# Reading a nanobody interface, swap by swap

The surface this nanobody covers is built from short helical stretches near the target's N-terminus, the loops around them and part of the C-terminal tail. The target is a DUF4166 domain-containing protein from Aliamphritea, and the sequence shown may be one domain of it.

Target sequence: MNTDNSQPVFSHIFAEQWPQLPAVMHKHYLNRPYSNDHTRVTGTINVWCARPLKLIAGLLWRLKGIPPHSETHVPITVDFYSSAHNNHFRFERTFRFKNRPQYRFVSAMEPIKDNLMIERMSGHIGWLLRYSWENRKVKLKHHGYAVCLGKLRIPLPVTWLIGKGYAEEWALDENRFAMCMHISHPWWGKLYQYEGEFMISQLPDTAGIKGSVNL

Starting nanobody (VHH): QVQLVESGGGSVQPGGSLRLSCVVSGYISSILAVGWFRQVPGKGLEWVSGIITDLGFTYYADSVKGRFTISQDNAKNTVYLQMNSLKPEDTAMYYCAANRYGSMAISDFEYWGKGTQVTVSS

This is the structural model for those sequences.
């Protein structure tokens, strides 16, 4: 529940840890709720997708919008758009694969409670994840899947079938950060992974925001 | 090369006010966070307040929220801590500190001033 629209949504997600984050993470997570804030990061990633699963798992993973390709040094742009009408975000990831058409992966994220977020791709299934600041990394830990029906979020016990996601991010300097992400299956191990470095290329227009942040 | 000089400490009665100043000099363009810490003899450092210099975000420990206000004057390269409604437990040596990371974690603070004493007693 967000009670202060003048402060970043993630200041409430990280709570008492928010002040401890380095500068690049404050910039990366700067978007306010109920605003037209736009943050952009750009970088390059190495993407890996398990070969035996490319044909079979590709259909399953396309329901979640993740591109089922392996390629190194893929240029990527990530845009975070706030909404003027709520506290949700639109994530637009643009992958520029060398020998394929540009691929846009679009998802929506919303705060649920405390440090719990849900990320929903096209369709009604969302990935529940928790954010934390641990060992100088932002960690995004799997918290299950849910079916989103209007206001209802019904737990969907399919982790052993789909696998679980994990991501971590860490600062490189005041404007760059690195990340890695993987999806792991209990039987087959890693099914999908990307890793790379990003730079803050655009921040919201928050000039003049001064004063206390209640955490 | 970065130097911090605190001033404005002193003695006041409970309920009084003091304004601490921290003048930052040297390679100040690399400083992303400035914080105030305090130490009572025999106890460890306690983070009091901090400011992210380029974003202007301010942070306060629960023990001082509503009583202390941190601000900056970029023209003077100075960070202020306005301390109102002072209590005897606010008695401590107050230190200004700065870092290049933009973090309020005590382990990230690289540059420290020498401190200024604040005493609150009846």
């Amino acid at each position: 529940m967000n009670t202060d629209n003048s402060q970043p949504v993630f200041s409430h997600i990280f709570a008492e840890q928010w002040p401890q984050l380095p500068a690049v993470m404050h910039k990366h997570y700067l978007n306010r709720p109920y605003s037209n804030d736009h943050t952009r990061v750009t970088g390059t990633i190495n993407v890996w997708c398990a070969r035996p699963l490319k044909l079979i798992a590709g259909l399953l993973w396309r329901l979640k919008g993740i591109p089922p390709h392996s390629e190194t040094h893929v240029p990527i742009t990530v845009d975070f758009y706030s909404s003027a009408h709520n506290n949700h975000f639109r994530f637009e990831r643009t992958f520029r694969f060398k020998n394929r058409p540009q691929y846009r992966f679009v998802s929506a994220m919303e705060p649920i409670k405390d440090n719990l977020m849900i990320e929903r791709m096209s369709g009604h299934i969302g990935w529940l994840l928790r954010y934390s600041w641990e060992n100088r990394k932002v960690k995004l830990k799997h918290h299950g899947y849910a079916v989103c029906l209007g206001k209802l979020r019904i737990p969907l016990p399919v982790t052993w079938l789909i696998g679980k996601g994990y991501a971590e991010e860490w600062a490189l300097d005041e404007n760059r950060f690195a990340m890695c992400m993987h999806i792991s299956h209990p039987w087959w191990g890693k099914l999908y992974q990307y890793e790379g470095e990003f730079m803050i290329s655009q921040l919201p227009d928050t000039a003049g925001i001064k004063g206390s942040v209640n955490l | 090369q970065v130097q911090l000089v605190e001033s404005g400490g002193g003695s006041v009665q409970p309920g009084g006010s003091l304004r601490l100043s921290c003048v930052v000099s040297g390679y100040i363009s690399s400083i992303l966070a400035v914080g105030w810490f305090r130490q009572v003899p025999g106890k460890g450092l306690e983070w009091v307040s901090g400011i992210i210099t380029d974003l202007g975000f301010t942070y306060y420990a629960d023990s001082v929220k509503g009583r202390f206000t941190i601000s900056q004057d970029n023209a003077k390269n100075t960070v202020y801590l306005q301390m109102n409604s002072l209590k005897p437990e606010d008695t401590a040596m107050y230190y200004c500190a700065a870092n290049r990371y933009g973090s309020m974690a005590i382990s990230d603070f690289e540059y420290w001033g020498k401190g200024t004493q604040v005493t609150v007693s009846s």

Every structure and binding effect described here is a computed prediction rather than a measurement. Residues are numbered sequentially along each chain, without an antibody numbering scheme, and the binder's recognition loops are called CDR1, CDR2 and CDR3. A script chooses the swaps, and each mutant is compared with the working design, the best one so far.

## 1. Position 103

What happens when the binder's CDR3 changes from serine 103 to leucine?

Prediction: Binding is much weaker. Serine makes a hydrogen bond to the backbone of target Gln20, which leucine's larger, nonpolar side chain cannot do. The mutant has no reliable placement on the target, so lost bonding and crowding are both only possible explanations. The starting sequence remains the working design.

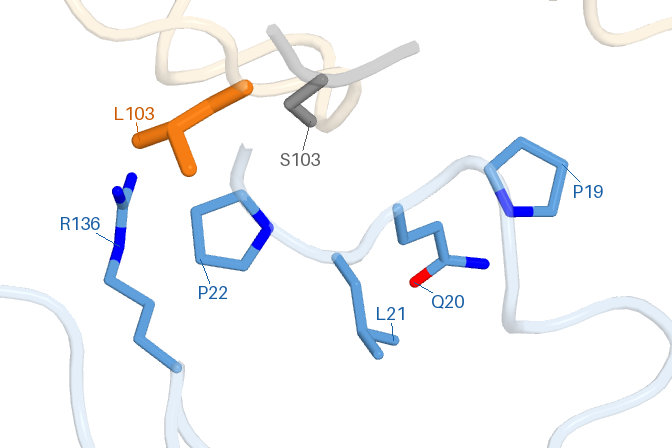
Serine 103 to leucine near target Gln20 and Pro22, with the old side chain gray, the new one orange and target residues blue. Each close-up shows one of several predicted models, with close polar atoms joined by dashes; some don't hold up in repeat predictions, and the text doesn't count them.

## 2. Position 54

In the binder's CDR2, what follows from swapping aspartate 54 to leucine?

Prediction: Affinity is lower. Aspartate only grazes target Lys27, but its negative charge may still complement that lysine. Leucine gives up the charge, and the model cannot settle on a pose that shows anything gained in return. Aspartate stays.

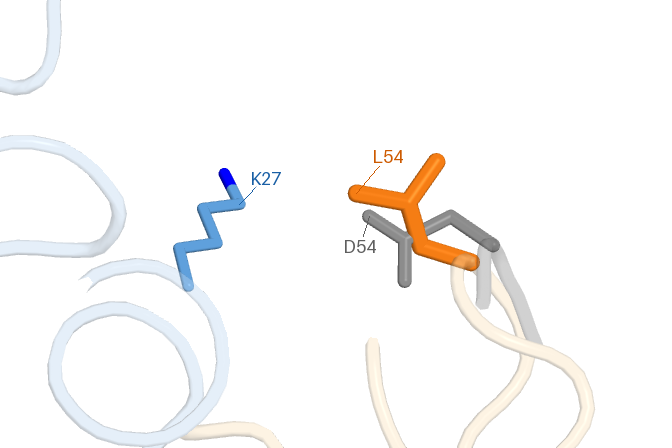
Aspartate 54 to leucine beside target Lys27.

## 3. Position 59

How does the design respond to tyrosine 59 to serine, also in CDR2?

Prediction: The modelled interface deteriorates sharply. Tyrosine hydrogen-bonds to target Trp18 and rests against both Trp18 and Pro19. Serine also has a hydroxyl, but probably holds it too far away, and it has no ring to cover those residues. The mutant's pose is uncertain, and tyrosine is retained.

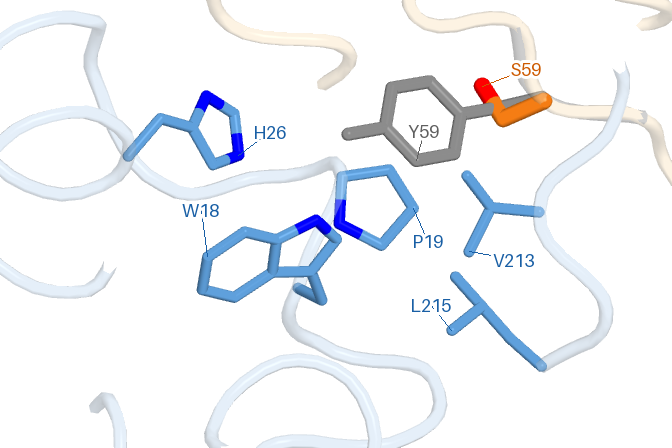
Tyrosine 59 to serine, overlaid on the earlier design's pose, near target Trp18 and Pro19.

## 4. Position 101

What is the effect of tyrosine 101 to glycine in CDR3?

Prediction: The swap is harmful. The binder's Tyr101 forms a backbone-to-backbone hydrogen bond with target Ala23. Glycine could in principle do the same, but its flexibility may loosen the loop that presents the bond. No dependable pose is available to check this, and the working design is unchanged.

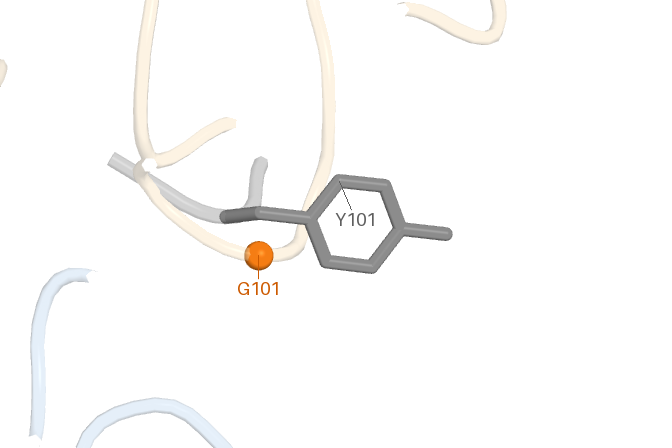
Tyrosine 101 to glycine, with no target residue close enough to be drawn.

## 5. Positions 54 and 101

How does the binder fare with aspartate 54 to phenylalanine together with tyrosine 101 to isoleucine?

Prediction: The modelled interface improves. Where aspartate hardly reached target Lys27, phenylalanine lies against both Lys27 and Ala23. Lysine's long hydrocarbon stem is a reasonable partner for a ring. Isoleucine preserves the backbone bond to target Ala23 and adds nonpolar contact with Pro22. Either swap or both could be responsible, and both enter the working design.

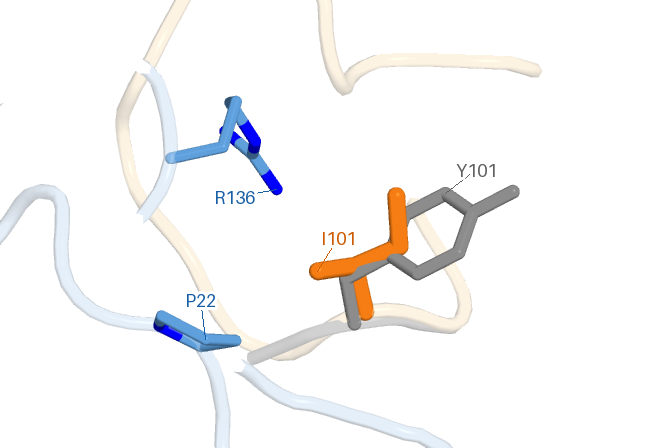
Tyrosine 101 to isoleucine near target Pro22 and Arg136.

## 6. Positions 32 and 108

What comes of pairing leucine 32 to tyrosine in CDR1 with aspartate 108 to serine in CDR3?

Prediction: Affinity is far lower. The binder's Leu32 sits against target Glu174, while its Asp108 forms a salt bridge with target Arg136. Uncharged serine cannot keep that bridge, and tyrosine needs more room than leucine. With the swaps combined and the pose unresolved, their effects cannot be separated. Neither is kept.

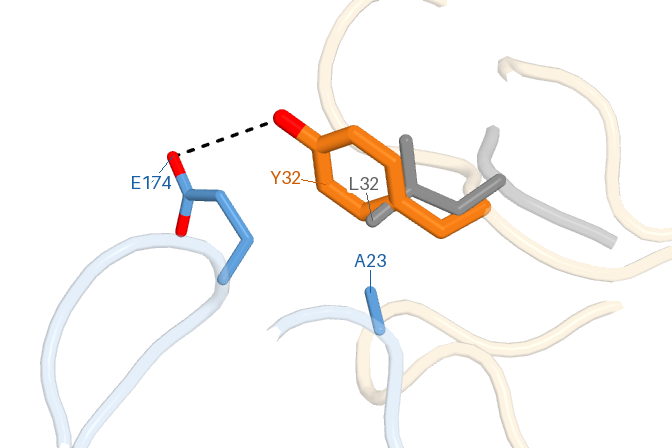
Leucine 32 to tyrosine near target Ala23 and Glu174.

## 7. Position 103

What does serine 103 to tyrosine do to the binder?

Prediction: This mutant is markedly inferior by the score. In the current working design, serine nestles against target Gln20. Tyrosine carries its hydroxyl at the end of a bulky ring, and the mutant finds no convincing pose. Since leucine also fared badly, limited space is a plausible common cause. Serine stays.

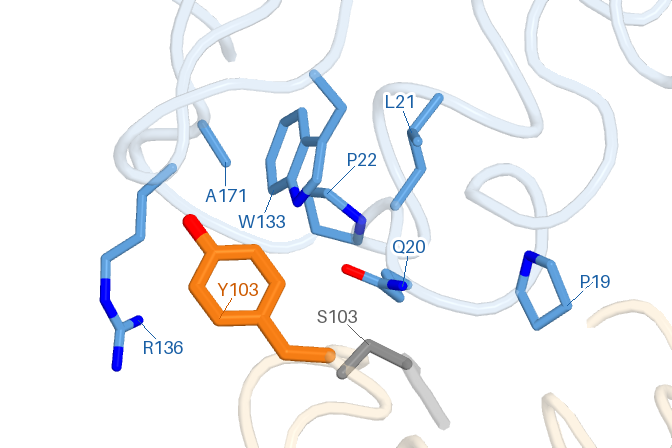
Serine 103 to tyrosine among target Gln20, Pro22, Trp133 and Arg136.

## 8. Position 54

Where does phenylalanine 54 to methionine leave the design?

Prediction: Binding is weaker. Methionine still touches target Lys27 but loses Ala23. Nearby, binder Leu55 parts from target Leu30 and binder Phe57 from target Lys210, although binder Thr58 gains a hydrogen bond to the backbone of target Gly211. Taken with the leucine mutant, this suggests that a broad, rigid ring supplies something that nonpolar character alone does not. Phenylalanine is retained.

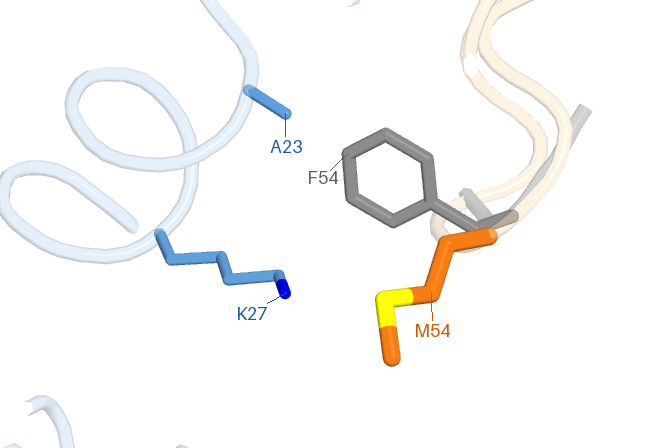
Phenylalanine 54 to methionine beside target Ala23 and Lys27.

## 9. Position 59

What is the outcome of tyrosine 59 to glycine?

Prediction: The swap is very harmful. By now the binder's tyrosine touches target Gly211 as well as Trp18 and Pro19, and it still hydrogen-bonds to Trp18. It thus links the target's N-terminal helical region with its tail. Glycine has no side chain to span them, which may be why the mutant cannot be placed with confidence. It is set aside.

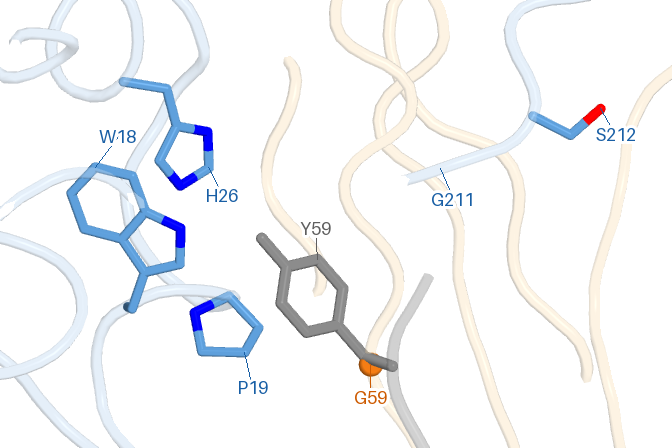
Tyrosine 59 to glycine near target Trp18, Pro19 and Gly211.

## 10. Position 102

How does glycine 102 to glutamine in CDR3 affect the complex?

Prediction: The modelled interface deteriorates greatly. The binder's glycine skims target Leu21, Pro22, Ala23 and His26. Light contact need not mean spare room: the backbone may pass too close for a side chain, or adopt a bend that favors glycine. The mutant's pose is too uncertain to tell, and glycine stays.

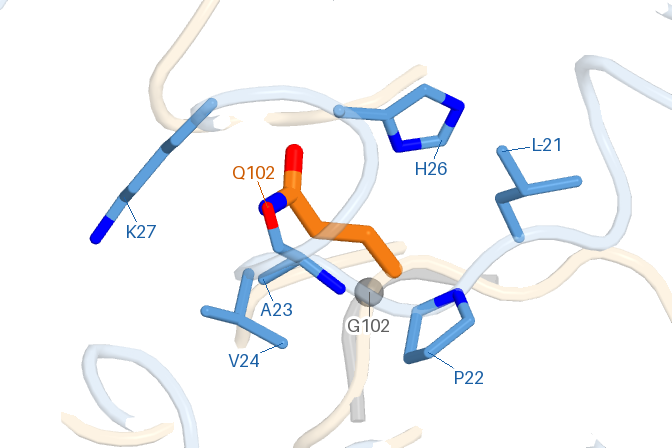
Glycine 102 to glutamine, overlaid on the earlier design's pose, near target Leu21, Pro22, Ala23 and His26.

## 11. Position 104

What results from methionine 104 to leucine in CDR3?

Prediction: Affinity is higher. Both residues lie against target Pro19 and make a backbone-to-backbone hydrogen bond with it, so the contacts do not explain the gain. Leucine is less flexible and may give up less freedom when it settles against the proline ring. Leu104 joins the working design.

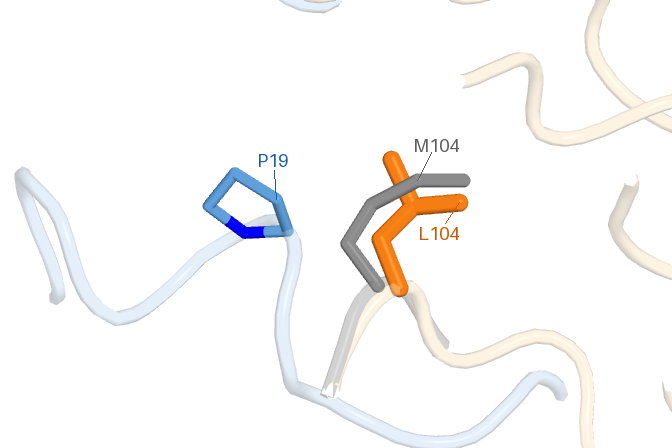
Methionine 104 to leucine beside target Pro19.

## 12. Position 59

How does the binder take tyrosine 59 to histidine?

Prediction: Binding is much weaker. Tyrosine here hydrogen-bonds to target Trp18 and the Gly211 backbone, and presses against Trp18, Pro19 and Gly211. Histidine keeps only the Pro19 contact. Binder Phe57 also gains target Trp18 while losing Leu30. All the replacements at position 59 are shorter than tyrosine, suggesting that its reach matters along with its ring and hydroxyl. Tyrosine remains.

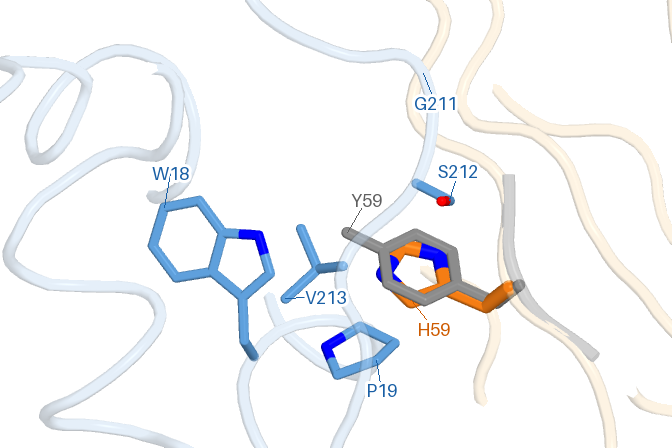
Tyrosine 59 to histidine near target Trp18, Pro19 and Gly211.

## 13. Position 52

What difference does isoleucine 52 to leucine make in CDR2?

Prediction: The mutant is superior by the score. Both side chains rest against target His26, so the contacts offer no clear reason. These residues are isomers, and leucine's branch, one carbon farther from the backbone, may simply fit the histidine better. Leu52 is carried forward.

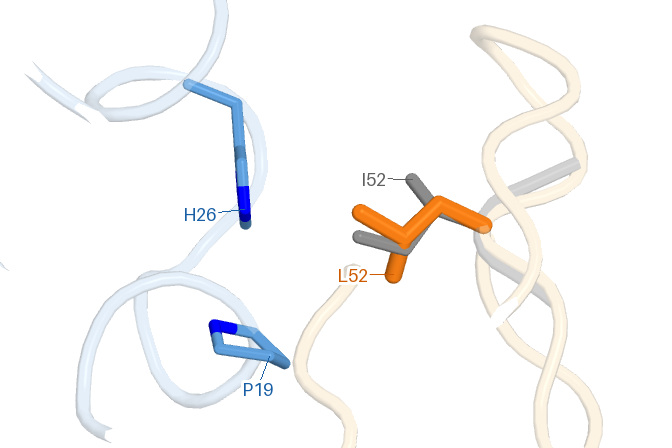
Isoleucine 52 to leucine near target Pro19 and His26.

## 14. Positions 102 and 104

What happens with glycine 102 to proline plus leucine 104 to threonine?

Prediction: Affinity falls a long way, and no trustworthy pose emerges. Proline restricts the backbone where glycine passed lightly over target Leu21 through Ala23 and His26. Threonine puts a shorter, polar side chain where leucine met target Pro19. Either could disturb CDR3, so neither can take the blame alone. Both are dropped.

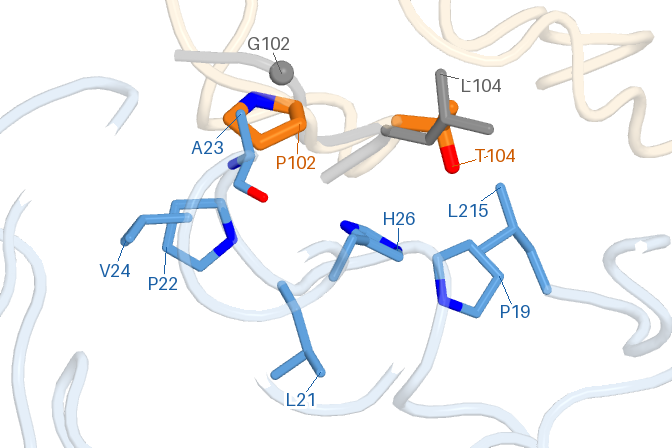
Glycine 102 to proline and leucine 104 to threonine, overlaid on the earlier design's pose, near target Pro19, Pro22 and His26.

## 15. Positions 57 and 105

How do phenylalanine 57 to serine in CDR2 and alanine 105 to valine in CDR3 play out together?

Prediction: The modelled interface deteriorates severely, and the binder shifts. Phenylalanine covered target Leu30, Ile209, Lys210 and Gly211, whereas serine only brushes Ile209 and Val213. Valine keeps alanine's contact with target Gln20. Binder Leu55 gains target His26, but binder Tyr59 loses its packing against target Gly211 and Ser212, and binder Ser103 loses its bond to the Gln20 backbone.

Removing the ring is a plausible cause, though valine is never tested alone. Neither swap is adopted.

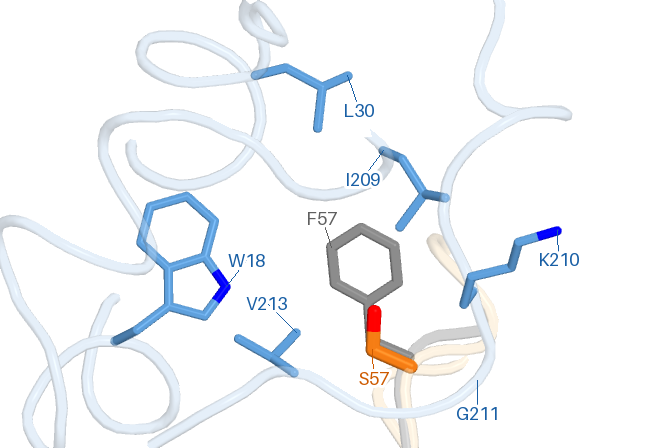
Phenylalanine 57 to serine near target Leu30, Ile209, Lys210 and Gly211.

## 16. Position 104

What follows from leucine 104 to isoleucine?

Prediction: Binding is weaker. Isoleucine preserves the packing and backbone bond with target Pro19, but binder Tyr59 loses touch with target Ser212. Branching next to the backbone may subtly change how the binder sits, although these contacts do not establish a cause. Leucine stays.

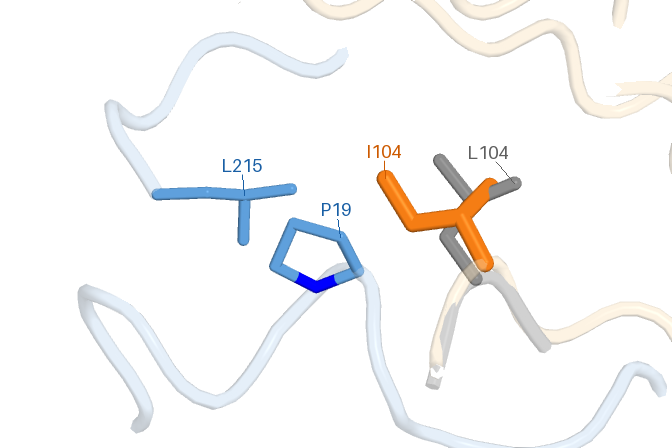
Leucine 104 to isoleucine near target Pro19 and Leu215.

## 17. Positions 32 and 52

What is the effect of leucine 32 to phenylalanine combined with leucine 52 to isoleucine?

Prediction: The pair is strongly harmful. Phenylalanine keeps the contact with target Glu174 and adds Ala23, while isoleucine still meets target His26. Elsewhere, binder Phe57 leaves target Leu30 and gains Pro8 and Trp18, and binder Tyr59 loses target Ser212. New contacts evidently need not mean a better fit. Restoring isoleucine undoes an earlier gain, and the larger ring at position 32 may add to the cost. Neither swap is kept.

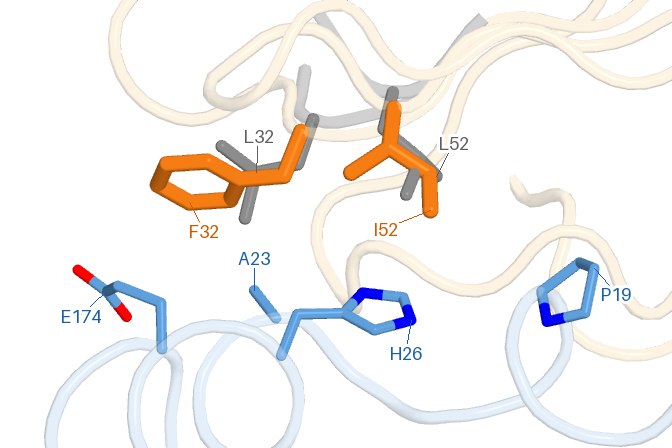
Leucine 32 to phenylalanine and leucine 52 to isoleucine near target Ala23, His26 and Glu174.

## What this target wants from a binder

The best design overall is mutant 13, which carries isoleucine 52 to leucine, aspartate 54 to phenylalanine, tyrosine 101 to isoleucine and methionine 104 to leucine. It is predicted to bind far better than the starting nanobody, with moderate confidence in the modelled interface.

Final sequence: QVQLVESGGGSVQPGGSLRLSCVVSGYISSILAVGWFRQVPGKGLEWVSGILTFLGFTYYADSVKGRFTISQDNAKNTVYLQMNSLKPEDTAMYYCAANRIGSLAISDFEYWGKGTQVTVSS

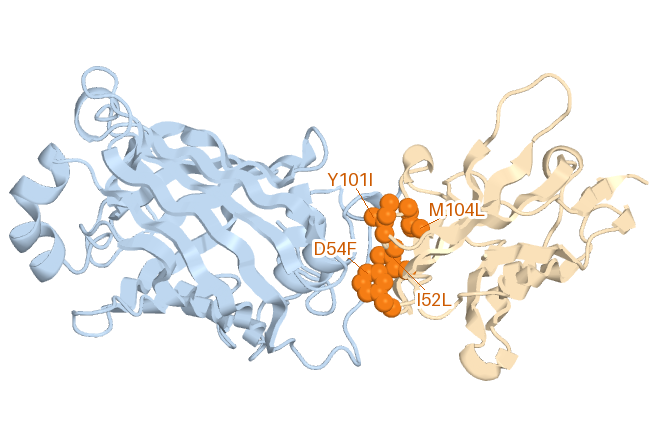
The whole final complex, with the target pale blue, the binder pale orange and side chains that differ from the start shown as orange spheres.

In CDR2, the predictions favor a largely aromatic and nonpolar face. Binder Tyr59 bonds to target Trp18 and reaches from Pro19 to the tail, and every replacement tried is very costly. Binder Phe54 covers target Ala23, His26 and Lys27, while binder Leu52 suits target His26. Binder Leu55 and Phe57 meet target Leu30, with Phe57 extending along the tail, though neither is tested alone.

In CDR3, they favor backbone hydrogen bonds to target Ala23 and Pro19, made by binder Ile101 and Leu104, with nonpolar side chains against the target's prolines. Between these, the binder does best with small Gly102 and Ser103. Binder Ala105 beside target Gln20, Asp108 paired with target Arg136 and, in CDR1, Leu32 against target Glu174 are sensible to keep, although they change only in double mutants.

The predictions argue against bulk at binder positions 102 and 103, glycine at 101 and shorter side chains at 59. At 52 and 104 even branching matters, and they favor leucine over isoleucine.